A nanobody against an Asp23/Gls24 family protein

The target was an Asp23/Gls24 family envelope stress response protein from Microbacterium, or possibly one domain of it: MSTPLTSTGLSPIVRGVAGVTDAYSPRPALTQVADMATAALRGAAVPPPEVVVETAGDVVSVSTRIAVDRAASAADVARGVADALLDQLPDGATVSVDVGRIS

The starting binder was a nanobody, numbered here sequentially along its chain: EVQLAESGGGLVEPGGSLRLSCAASGRTYSIESMGWGRQAPGKQRELVATISIDGNTKYVDSVKGRFTISRDNAKNTVYLQMNSLKPEDTAVYYCNANPRLRPNVWRKSWGQGTQVTVSS

Backbone model:
Amino acid sequence: MSTPLTSTGLSPIVRGVAGVTDAYSPRPALTQVADMATAALRGAAVPPPEVVVETAGDVVSVSTRIAVDRAASAADVARGVADALLDQLPDGATVSVDVGRIS
Amino acid sequence: EVQLAESGGGLVEPGGSLRLSCAASGRTYSIESMGWGRQAPGKQRELVATISIDGNTKYVDSVKGRFTISRDNAKNTVYLQMNSLKPEDTAVYYCNANPRLRPNVWRKSWGQGTQVTVSS
């Protein structure tokens, strides 16, 4: 099964991992504000991507920020997200998972 | 960088057994998940079995009951005991690890592979 390497294709994978209660953009807050302002000036209401996919040459990097269930281990949930994302990615890819909230 | 060294492949008759080993070495915070994938001729690589640092295992349906994954955390070594081998198990078997490079960053790493051939 081929999953698109885009925020839209990868976001369901992140949200499907046990213990994840929410996902949101890994980008810095000021970057998110600038992106939203630019989209608004163009008449688009596009929310910040929950999963950022970057490709520099042959190196693929994926990042996301998650909220974790208070009953779950944040470290285990983050590892689960990383493993699930890496299953979709080529050899040598990296995944960055920040835990922004425990709820 | 983490280096993965596989061994234990070979030629075996149907119904036979092989034990694969893979040692991980190099600089890393930890190796949380280790596993095995395989790539048959003309096909894409598929994950076969994984084992977490806590000992939790997962297997693809086609090998359940025949293959057993285990690991030695002190040696950062993962093993795959393959029993009741079938011709369709013929593939290059690759060791996989997702080393933790930083507290919140992981990398997908694969070894060079070891050939397993099951033929009468």

The site on the target comprised a helix bearing A78, R79, A82, D83, L86 and D87, a loop from L89 to D91, and a strand from G92 to V97. The binder's CDR3 ran along that strand, while E32 in CDR1 and D54 in CDR2 met target R79. Every structure, gain, loss and tie described here was computed, not measured. Each candidate was built on the working design, the best so far, and compared with it.

We began with N104M/W106I in CDR3. Binder N104 had hydrogen-bonded to target S96, D98 and the V97 backbone, while W106 lay against A78, R79, A82 and V97 and paired with the V95 backbone. The result was a large predicted loss. No reliable pose emerged, and neither substitution could be blamed individually.

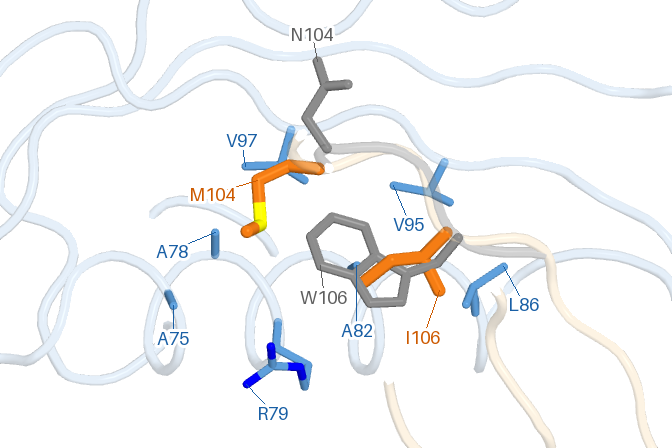
N104M/W106I near target A78, R79, A82, V95 and V97, with old side chains gray, new ones orange and target residues blue. The close-ups each come from a single predicted structure, whose polar contacts are dashed; the text counts only contacts that most of the models share.

Next came S30G/L101I, at binder positions in CDR1 and CDR3 that had no steady contact with the target. Predicted binding was stronger, and both entered the working design. I101 only grazed target T94 and G30 made no steady contact, so the contacts did not explain the gain.

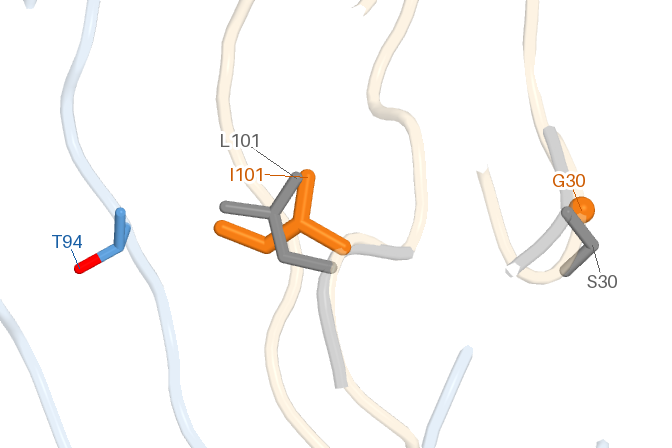
S30G/L101I, shown with target T94.

S33G/N104L changed a CDR1 serine that brushed target D83 and the asparagine bonded to S96, V97 and D98. This candidate underperformed in silico. L104 kept only the backbone bond to V97, and binder K108 lost its hold on target L89 and P90. Leucine may have suited this polar patch poorly, though the glycine could also have contributed.

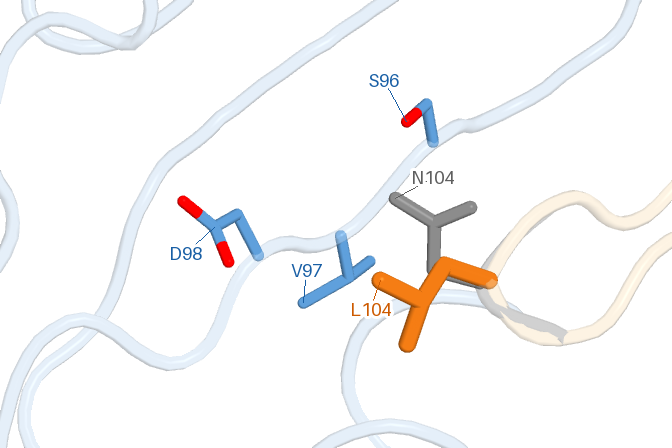
N104L beside target S96, V97 and D98.

R107F/K108Q lay further along CDR3. Binder R107 had rested on target G92 and T94, while K108 lay across L86 and the loop, hydrogen-bonding to the backbone of L86, L89, G92 and A93. The modelled interface deteriorated sharply. No dependable pose was found; removing neighboring positive charges near an acidic site was one possible cause.

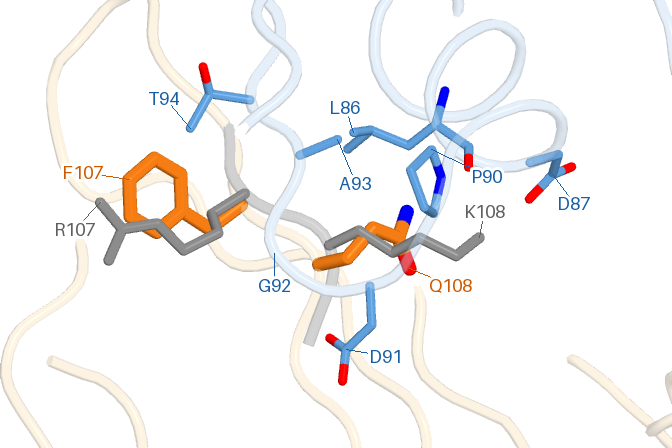
R107F/K108Q laid onto the earlier design's pose, with target L86, D91, G92 and T94.

W106L, on its own, replaced the binder tryptophan that spanned target A78, R79 and A82 on the helix and V97 on the strand. It was predicted to diminish binding. The model could not place this candidate with confidence, suggesting that hydrophobicity was not enough without the indole's broad surface.

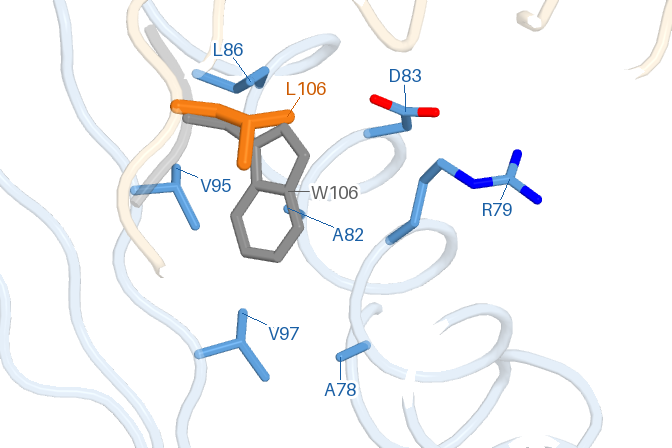
W106L among target A78, R79, A82, V95 and V97.

V105I/W106Y altered the same tryptophan and the binder valine that leaned on target S96. Predicted binding was weaker. I105 still met S96, but Y106 retained only A82 and the V95 backbone bond. Binder R107 lost G92, although R45 gained a salt bridge to target D91. The smaller ring probably bridged helix and strand less well, but the isoleucine's share was unresolved.

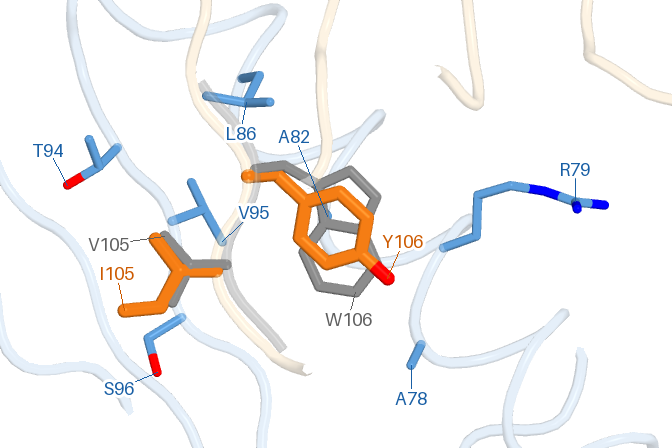
V105I/W106Y with target A78, R79, A82, V95 and S96.

S33R returned to the CDR1 serine at the edge of target D83. It gave a large predicted gain and joined the working design. The arginine lay against D83 and formed a salt bridge with D87, one helical turn away. Its length and charge apparently suited this acidic face, outweighing the loss of binder K108's packing against L89 and P90.

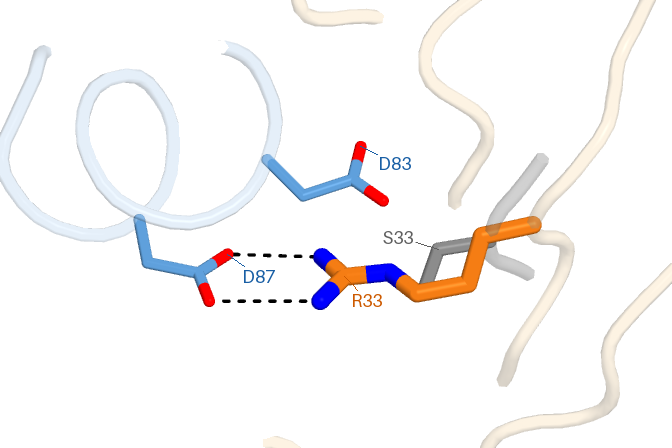
S33R alongside target D83 and D87.

V105L/R107N changed the binder residues resting on target S96 and on G92 and T94, respectively. The candidate underperformed badly in silico, and its pose was uncertain. Leucine and asparagine favor strand geometry less than valine and arginine do, which may have unsettled the pairing with the target.

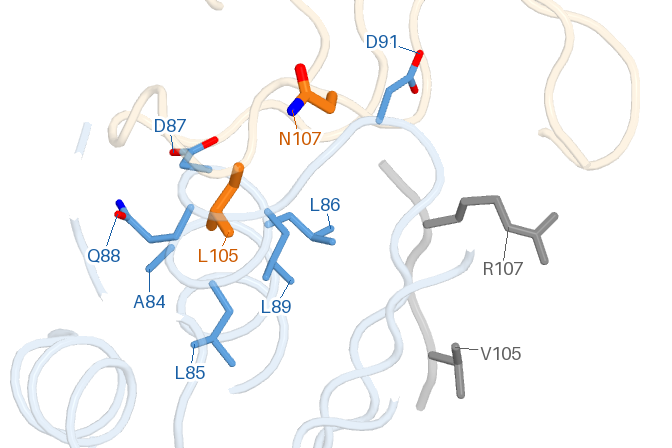
V105L/R107N laid onto the earlier design's pose, with target L86, D87, L89 and D91.

N104G removed the binder side chain that hydrogen-bonded to target S96 and D98. Predicted binding was essentially unchanged, and the working design stayed as it was. Glycine preserved the backbone bond to V97. The side-chain bonds evidently added little, so their loss alone was unlikely to explain the earlier leucine result.

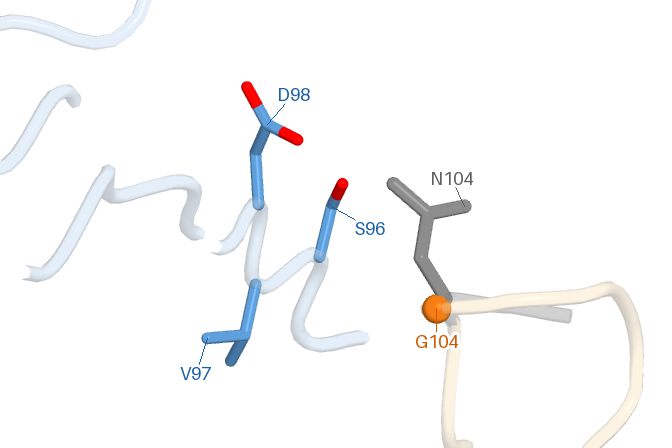
N104G next to target S96, V97 and D98.

R33H/R107Y replaced the binder arginine engaging target D83 and D87 and the one lying on G92 and T94. A large predicted loss followed. H33 merely skimmed R79 and D83, while Y107 kept only G92. Histidine, shorter and mostly uncharged, made no bridge to D87, but either substitution could have been costly.

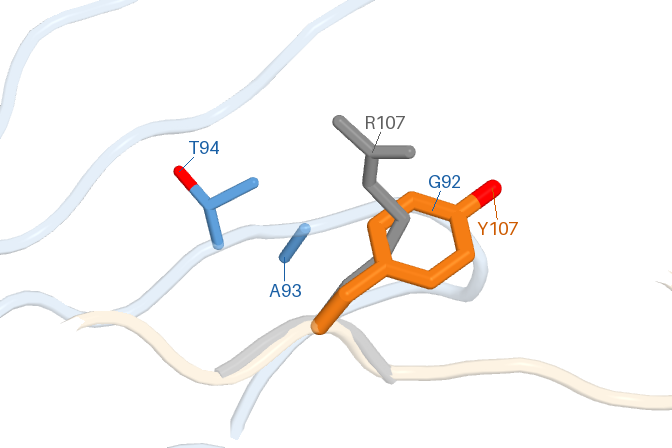
R107Y with target G92, A93 and T94.

In N98M/K108V, binder N98 of CDR3 had hydrogen-bonded to target D83 and touched L86, and K108 had held the loop and the start of the strand. The modelled interface deteriorated. The binder took a different pose, with M98 against A78, R79 and A82, and V108 touching L86 and pairing with V95 instead of G92 and A93. Together, the substitutions apparently shifted the strand's register.

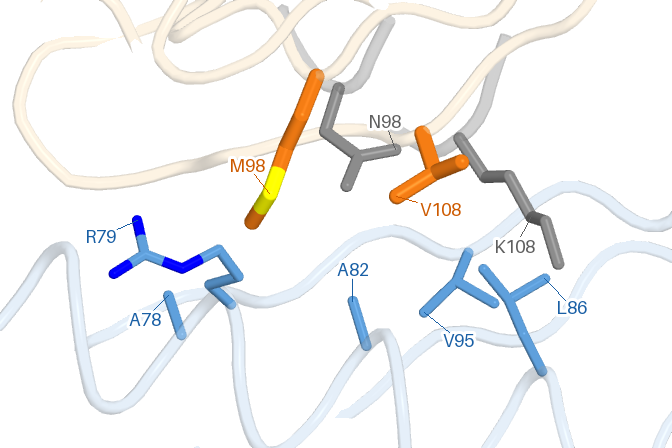
N98M/K108V with the old binder laid onto the new pose, near target A78, R79, A82, L86 and V95.

V105Y/W106M revisited the binder valine on target S96 and the tryptophan between helix and strand. Predicted binding was much weaker. Y105 stayed on S96, and M106 kept the V95 backbone bond and touched R79, A82 and L86, but lost A78 and V97. Binder N104 traded its earlier bonds for a backbone bond to S96. Flexible methionine probably could not replace the flat ring, though the bulky tyrosine may also have disturbed the pairing.

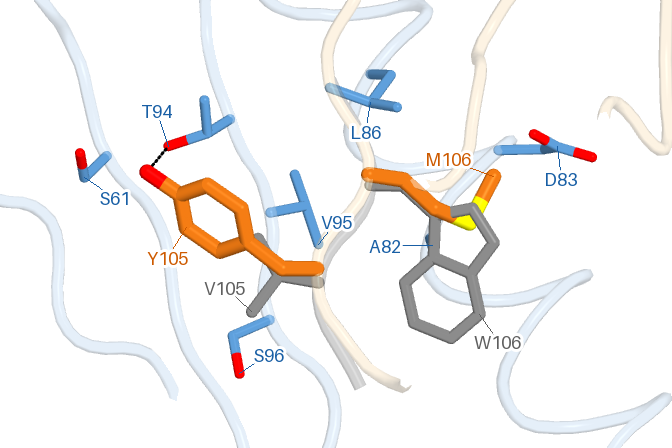
V105Y/W106M with target A82, L86, V95 and S96.

K108R conserved the charge of the binder lysine that touched target L86 and D91 and bonded to the backbone of L86, L89, G92 and A93. It was predicted to diminish binding. Arginine added contact with D87 but lost the L89 bond. Its wider head may have fitted the end of the helix less well, so charge alone seemed insufficient.

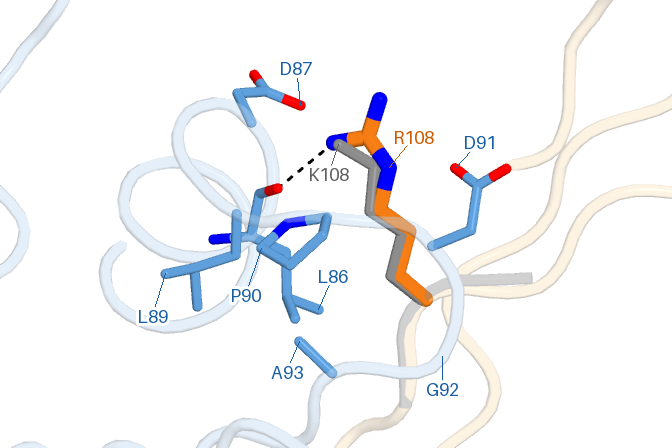
K108R with target L86, D87, L89 and D91.

N104G/V105T combined removal of the binder side chain bonded to target S96 and D98 with a change to the valine on S96. The modelled interface improved, and both substitutions were carried forward. G104 kept its V97 backbone bond, and T105 hydrogen-bonded to S96. Since N104G alone had been neutral, the gain pointed to threonine, at least beside glycine. It offered valine's branched shape with a hydroxyl for the target serine.

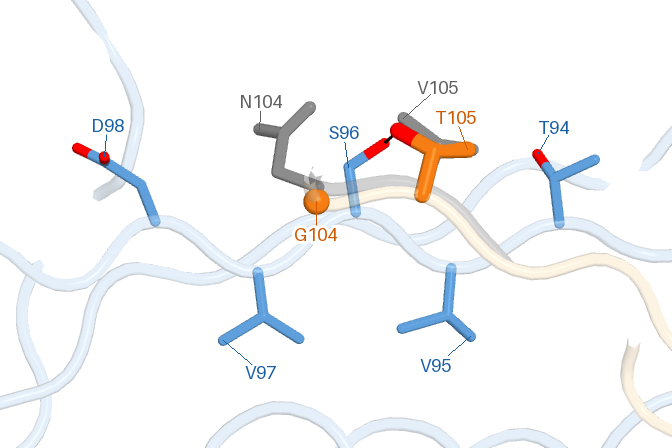
N104G/V105T along the target strand from T94 to D98.

R33Y/S109Y exchanged the binder arginine on target D83 and D87, and a CDR3 serine that grazed D91. This pair underperformed by a wide margin in silico. Y33 only brushed D83, and Y109 found no steady partner. The missing salt bridge was a likely cause, although this pair did not isolate it.

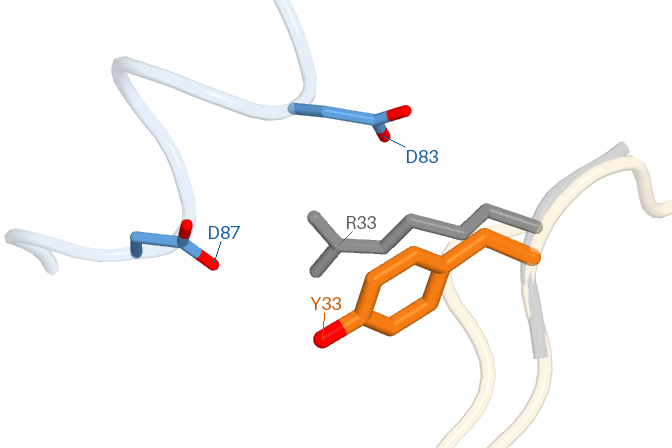
R33Y near target D83 and D87.

E32T changed the CDR1 glutamate lying against target R79. It produced a large predicted loss. Threonine still touched R79 and even added a hydrogen bond to D83, but binder R100 now sat close to R79. The glutamate's negative charge had probably offset the repulsion between those arginines.

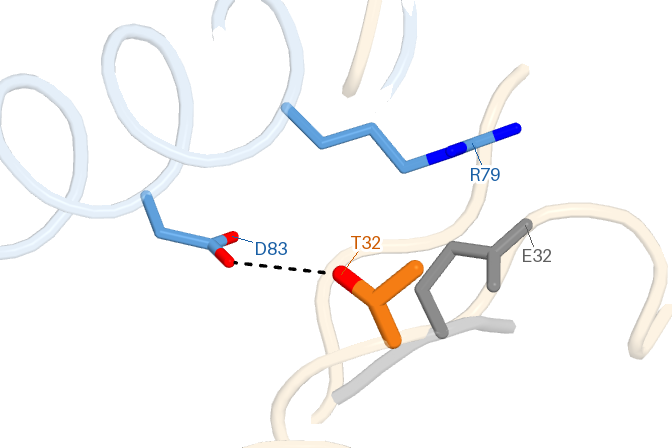
E32T with target R79 and D83.

R33N put a short, neutral amide in place of the binder arginine that reached target D83 and D87. Predicted binding was far weaker. Asparagine hydrogen-bonded to D83 but made no contact with D87. As a single substitution, it supported the inference that this position needed reach and positive charge.

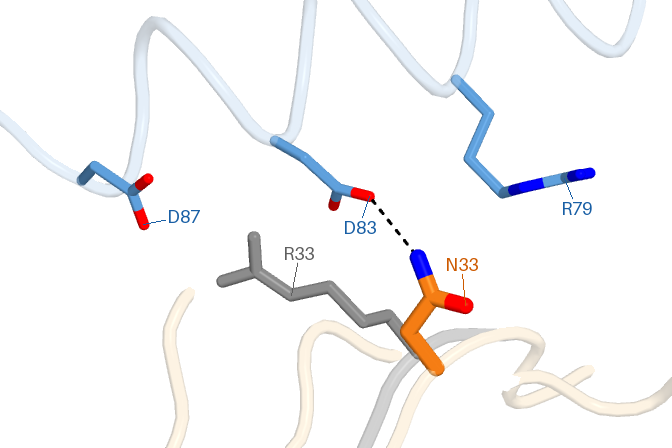
R33N with target R79, D83 and D87.

K108I placed a branched hydrocarbon where the binder lysine touched target L86 and D91 and bonded to the nearby backbone. Predicted binding held about level, and the lysine was retained. Isoleucine lost the bonds to L86 and L89, but kept backbone pairing with G92 and A93 and nestled against L86, D91 and A93. Nonpolar contact apparently compensated, making the charge dispensable.

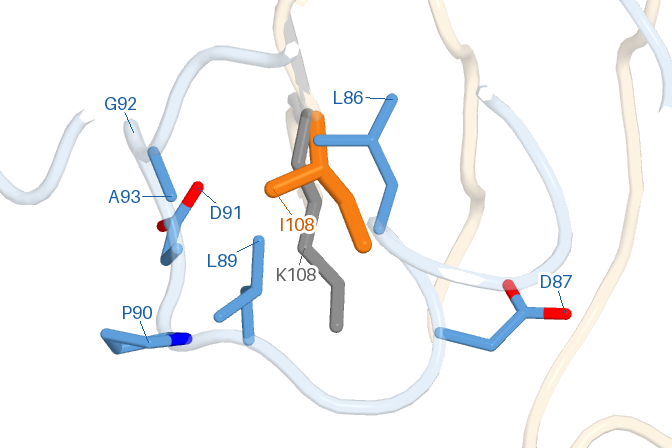
K108I with target L86, D91, G92 and A93.

The best design overall carried S30G/S33R/L101I/N104G/V105T. It had a confidently modelled interface and much stronger predicted binding than the start.

Its sequence was: EVQLAESGGGLVEPGGSLRLSCAASGRTYGIERMGWGRQAPGKQRELVATISIDGNTKYVDSVKGRFTISRDNAKNTVYLQMNSLKPEDTAVYYCNANPRIRPGTWRKSWGQGTQVTVSS

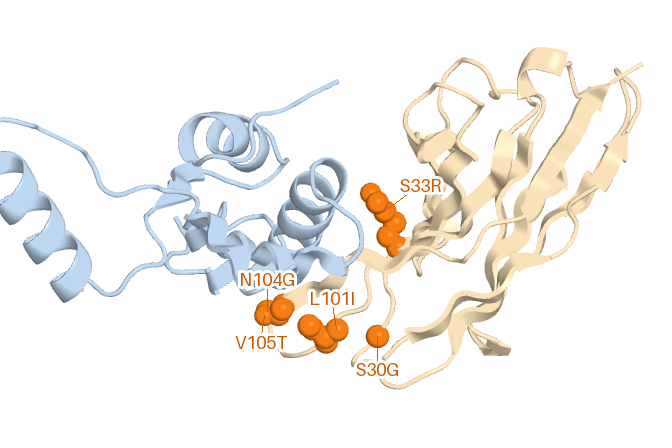
The whole final complex, with the target pale blue, the binder pale orange and side chains that differ from the start as orange spheres.

Taken together, the predictions favored a CDR3 paired backbone to backbone with the target strand, with binder W106 spreading a broad aromatic ring between helix and strand. Along the target helix they favored complementary charges: binder E32 beside R79, and R33 reaching past D83 to D87. Binder position 105 did best with threonine facing target S96, position 104 needed no side chain, and position 108 accepted lysine or isoleucine against target L86. Binder R107 and N98 seemed worth keeping, though they were only changed alongside other residues.

The predictions argued against shrinking the tryptophan, neutralizing binder positions 32 or 33, or putting arginine at 108. At those charged positions, a new hydrogen bond was no substitute for the charge it replaced.